A nanobody against a protein adenylyltransferase

The starting design is a 123-residue nanobody that rests its framework and CDR2 region against a helix of the target, a protein adenylyltransferase, while its CDR3 loop reaches over nearby strands and loops. Every structure and effect described here comes from computer prediction, not measurement.

Target sequence: MGVKIEIQKLPKELRRKGLEEELADICRRNDIVFMAVFGSFVRGEQNRKSDIDIAIEFDKNSEKSLLDLVRIENELRRIFKRKVDLGIFSSLNPYIIEDVKREMRVFYEKR

Starting binder: QVQLVESGGGLVQPGGSLRLSCAASGRGFSKSEINWVRQPPGKGLEWVSGINPSGSDTVYADSVEGRFTIIRDNDKKMVYLQMTSLKTEDTAVYYCAKDGYPSKYFDYGGRSEGQGTQVTVSS

Numbering is sequential along each chain and follows no antibody scheme. Binder W47, D57, V59 and D62 lie along the target helix from L67 to R78, and binder residues 105 to 108 cover a largely nonpolar patch around target F38 and I88. Each design is made from and compared with the parent, the best design so far.

1. How does F106->V alter the interaction, given that binder F106 nestles among target F38, A55, L86, G87, I88, S91 and L92? The predicted interaction is greatly diminished, and the parent stays. The variant cannot be placed reliably on the target. Valine is probably too short to fill the space the ring occupies.

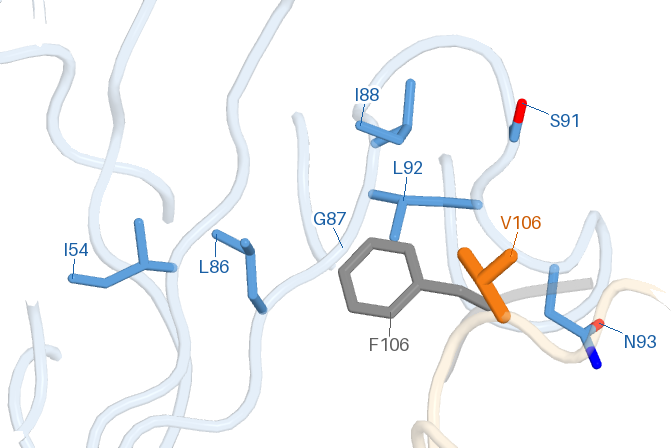
F106->V, with the old side chain gray, the new one orange and target residues, including L86, I88 and L92, blue. Here and below, any dashes link polar atoms that lie close in one sampled model; the text goes by what most predictions agree on, which may be fewer bonds.

2. What impact does F106->L, replacing the same ring in the same pocket, have on binding strength? Predicted strength falls sharply, so F106 stays. Again no dependable pose emerges. Leucine is larger than valine and also nonpolar, which suggests that the pocket needs the size or flat face of an aromatic ring.

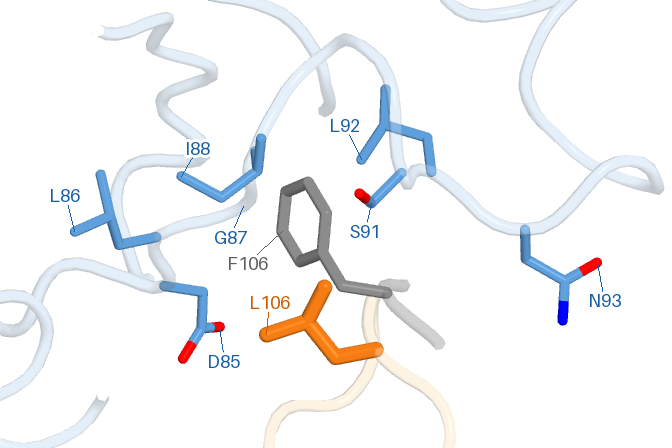
F106->L beside target L86, G87, I88 and L92.

3. Does E33->A compromise binding, when binder E33 lies against target L67? Yes, predicted binding is weaker, and the change is dropped. With no trustworthy pose, the contacts cannot explain why, though alanine gives up both the reach and the charge of glutamate.

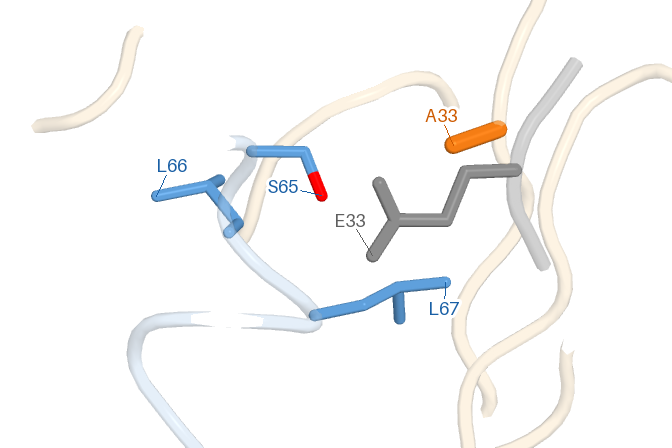
E33->A near target S65, L66 and L67.

4. Is Y101->W bad news, where binder Y101 only grazes target L66 and V70? No, it is good news for predicted binding, and this design becomes the parent. W101 settles against target V70. The larger ring system probably reaches nonpolar surface on the helix that tyrosine only approaches.

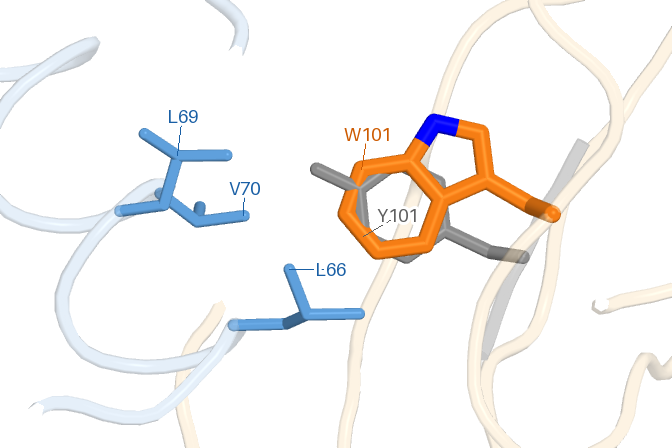
Y101->W beside target L66, L69 and V70.

5. Binder Y105 touches target F38, D53 and I96, hydrogen-bonds to D53, and bonds through its backbone to N93. How does Y105->H alter the interaction? The modelled interaction is about the same, so the parent keeps tyrosine. Histidine no longer packs against target D53 but retains the hydrogen bonds and the contacts with F38 and I96. A smaller polar ring can apparently do much the same job.

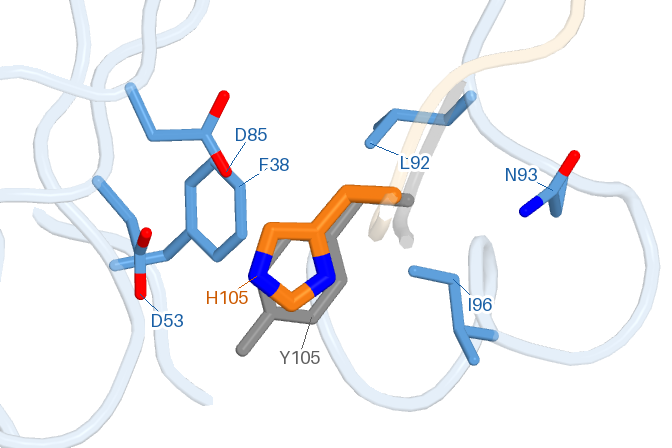
Y105->H among target F38, D53, N93 and I96.

6. Binder V59 rests on target L67, V70 and R71, and binder F106 fills the pocket by target F38 and I88. What is the impact of V59->E + F106->W? Predicted binding strength increases, and both changes are carried forward. E59 forms a salt bridge with target R71. W106 adds contact with target A55 and a hydrogen bond to D85, while leaving S91. Binder W101 loses its packing against target V70, and binder Y105 loses one bond to target N93. Either new polar contact could explain the gain, and this design alone cannot separate them.

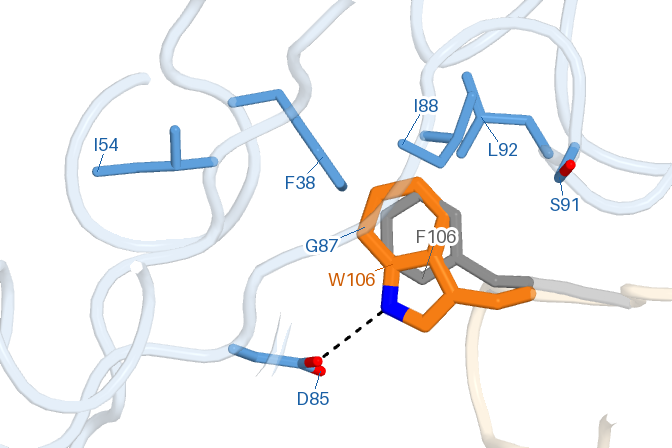
F106->W among target F38, D85, I88 and L92.

7. Does E59->V, undoing the change that pairs binder E59 with target R71, compromise binding? Yes, computed binding suffers, and E59 stays. Valine again touches target L67, V70 and R71, and binder E33 gains a hydrogen bond to the backbone of target L67, but the salt bridge is gone. Charge pairing seems to be worth more here than nonpolar contact alone.

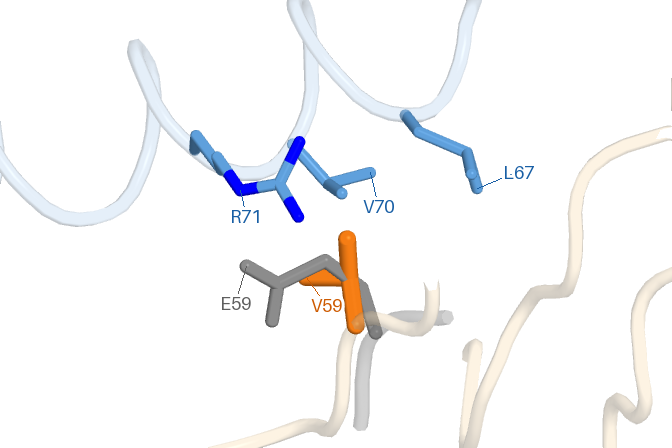
E59->V facing target L67, V70 and R71.

8. Is W106->F bad news, given that binder W106 fills its pocket and hydrogen-bonds to target D85? It is neither good nor bad for predicted binding, and the parent keeps W106. Phenylalanine loses that bond and the contact with target A55 but holds the rest of the pocket. Either ring appears adequate, so the two reversals point to E59 as the main source of the gain in design 6.

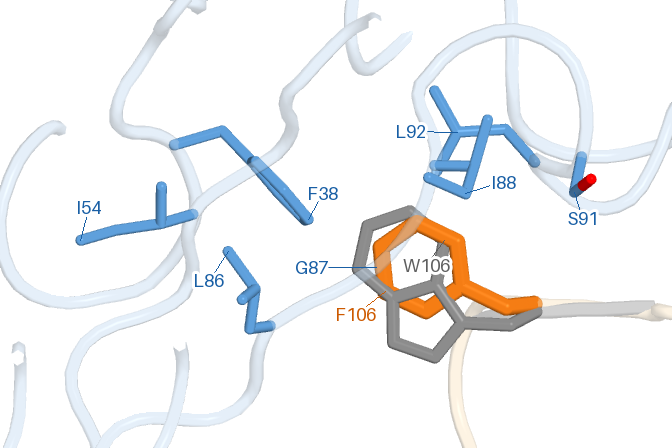
W106->F among target F38, L86, I88 and L92.

9. Binder E33 touches target L67, while binder Y108 lies against target L66, I88 and S91 and hydrogen-bonds to the I88 backbone. How does E33->D + Y108->R alter the interaction? The predicted interaction is much diminished, and neither change is kept. No reliable pose is found. A shorter acid may lack reach, and arginine may suit the nonpolar patch poorly, but the blame cannot be assigned to either.

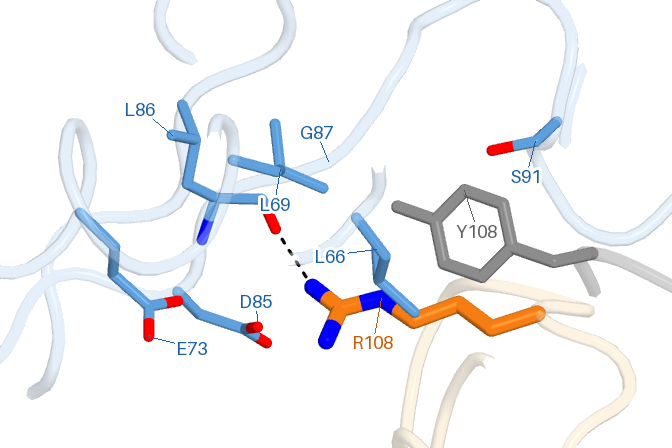
Y108->R near target L66, L69, E73 and S91.

10. What impact does K104->L have, when binder K104 only brushes target I96? Expected binding strength decreases, so lysine stays. Leucine makes just a glancing contact with target N93, and neighboring binder Y105 loses its hydrogen bond to target D53. The effect may be indirect, through the way the loop sits.

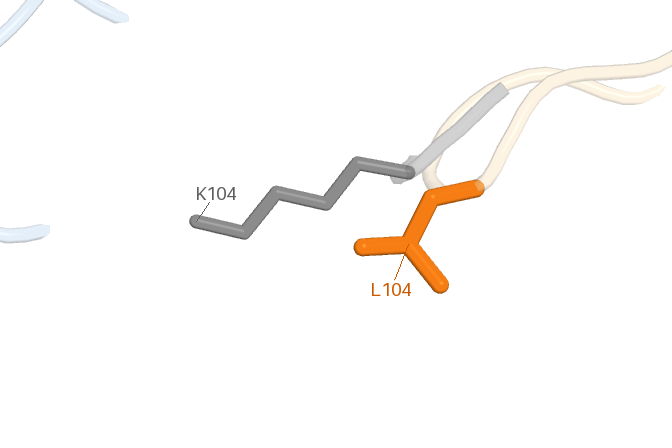
K104->L, with no target residue close enough to be drawn.

11. Does N35->F compromise binding, where binder N35 has no consistent contact with the target? No, it strengthens predicted binding, and this design becomes the parent. F35 packs against target L66, L67 and V70. Nearby, binder E33 gains hydrogen bonds to target S65 and the backbone of L66 and L67. The ring probably fills a gap over the nonpolar face of the helix and helps seat the glutamate at its start.

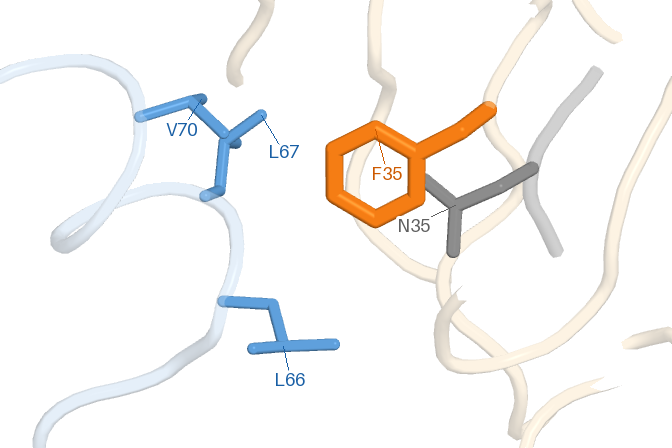
N35->F facing target L66, L67 and V70.

12. Is F35->M bad news, with binder F35 covering target L66, L67 and V70? Yes, modelled binding is weaker, and F35 stays. Methionine reaches target L66 and L67 but not V70. Binder E33 now rests against target S65 and L66 but loses its hydrogen bond to S65. Also lost are a salt bridge from binder E46 to target K83 and a hydrogen bond from binder W47 to target E73. A flexible chain may support this surface less well than a broad, rigid ring.

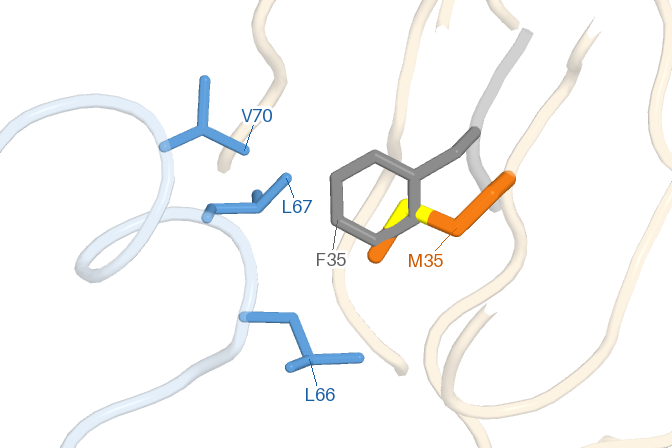
F35->M facing target L66, L67 and V70.

13. How does G50->R alter the interaction, when binder G50 scarcely meets target L67? The predicted interaction is greatly diminished, and glycine stays. The variant has no dependable pose. There is probably too little room for a long, charged side chain between the binder and the helix.

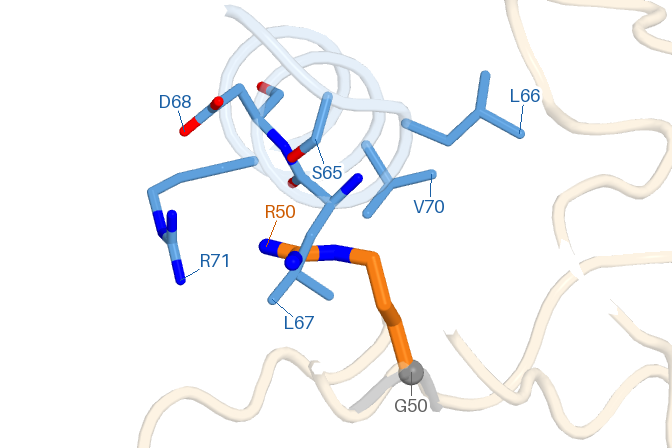
G50->R laid onto the parent's pose, near target L67, D68, V70 and R71.

14. What is the impact of E33->W, now that binder E33 hydrogen-bonds to target S65 and the backbone of L66 and L67? Predicted binding strength drops steeply, and E33 stays. Tryptophan leans on target L67 but makes none of those bonds. Binder W101 gains contact with target V70 as binder F35 loses it, and binder W47 parts from target N74. Exposed backbone NH groups at the start of a helix welcome an acceptor, a role that glutamate likely fills and tryptophan cannot.

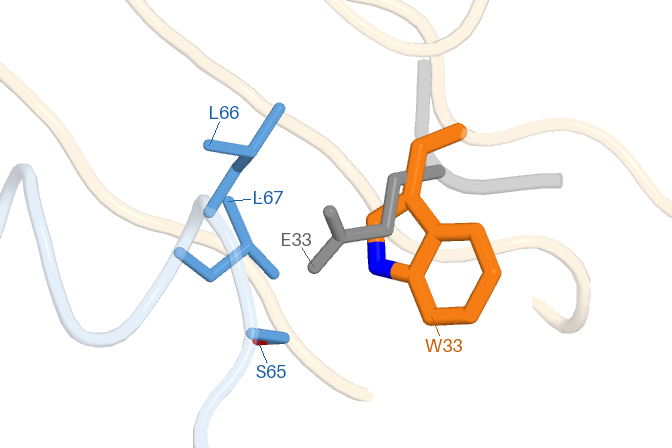
E33->W beside target S65, L66 and L67.

15. Binder E33 bonds to the start of the target helix, and binder Y105 engages target F38, D53, N93 and I96. Does E33->V + Y105->T compromise binding? Yes, severely in the prediction, and the parent stands. V33 only skims target S65, while T105 keeps just target F38 and the backbone bond to N93. Binder F35 loses target L67 and V70, binder E46 loses its salt bridge, and binder D57 comes near the like charge of target D68. Both shorter side chains give up hydrogen bonds, so either or both could be responsible.

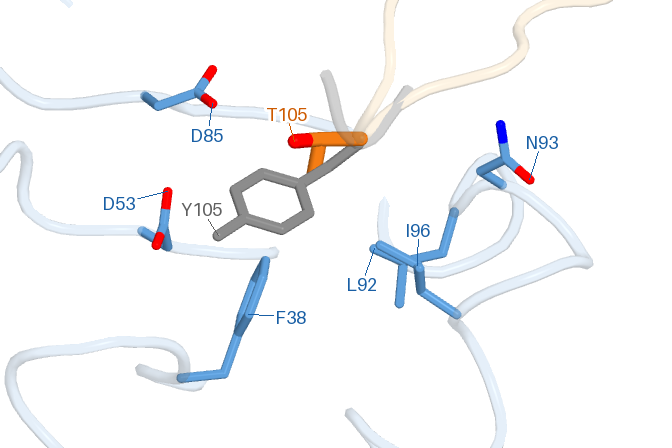
Y105->T among target F38, D53, N93 and I96.

16. Binder E59 now lies along target L67, V70 and R71, with a salt bridge to R71 and a hydrogen bond to N74. Is E59->Y bad news? Yes, very bad for predicted binding, and E59 stays. Tyrosine keeps the packing but makes neither polar link. Binder D62 gains contact with target R77, but binder E33 loses its bonds to the target backbone and binder F35 loses target V70. As with valine, packing seems unable to replace the negative charge.

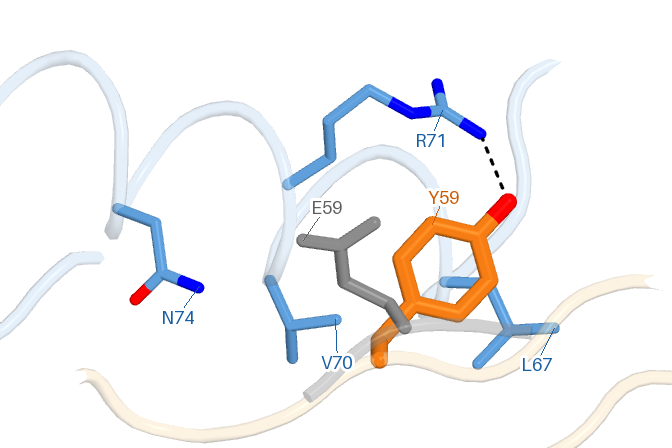
E59->Y facing target L67, V70, R71 and N74.

17. How does D107->L alter the interaction, when binder D107 shares a backbone hydrogen bond with target S91? The computed interaction is greatly diminished, and D107 stays. Leucine keeps that bond and adds contact with target N93 and P94. Binder W101 regains target V70, while binder Y108 loses its packing against target I88. These contacts do not readily explain so large a loss; aspartate may help shape the loop.

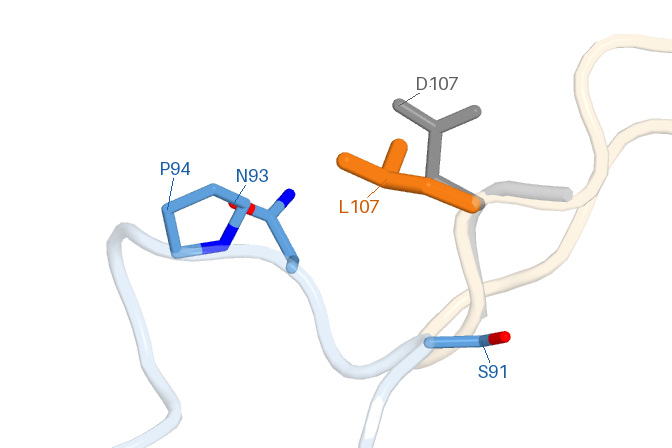
D107->L beside target S91, N93 and P94.

The best design overall is design 11, which carries N35->F + V59->E + Y101->W + F106->W. It is predicted to bind far better than the starting design, and its interface is modelled with confidence.

Final binder: QVQLVESGGGLVQPGGSLRLSCAASGRGFSKSEIFWVRQPPGKGLEWVSGINPSGSDTEYADSVEGRFTIIRDNDKKMVYLQMTSLKTEDTAVYYCAKDGWPSKYWDYGGRSEGQGTQVTVSS

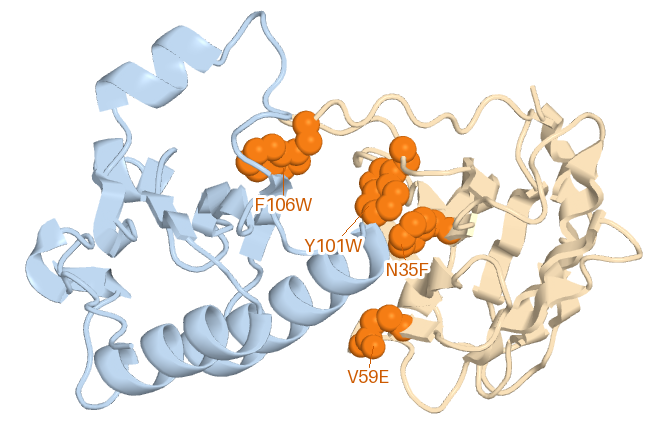
The final complex, with the target pale blue, the binder pale orange and the side chains that differ from the start as orange spheres.

Along the target helix, the predictions favor nonpolar packing bordered by acidic side chains. Binder F35 covers target L66, L67 and V70, binder E33 bonds to the start of the helix, and binder E59 pairs with target R71. Binder D57, D62 and E46 add salt bridges to target R71, R77 and R78, and K83 respectively, and binder W47 lies on target V70, though no design tests these four. Tryptophan is favored over tyrosine at binder 101, although its contact with target V70 does not persist.

Over the strands and loops, the predictions favor rings on the binder: tryptophan or phenylalanine at 106, and tyrosine or histidine at 105 to hydrogen-bond with target D53. Binder Y108 adds packing and a bond to the target backbone, but is never changed alone. The predictions argue against smaller aliphatic side chains at binder 106, methionine at 35, arginine at 50, and giving up glutamate at 33 or 59. They also favor binder K104 and D107 over leucine, even though those side chains make little direct contact with the target.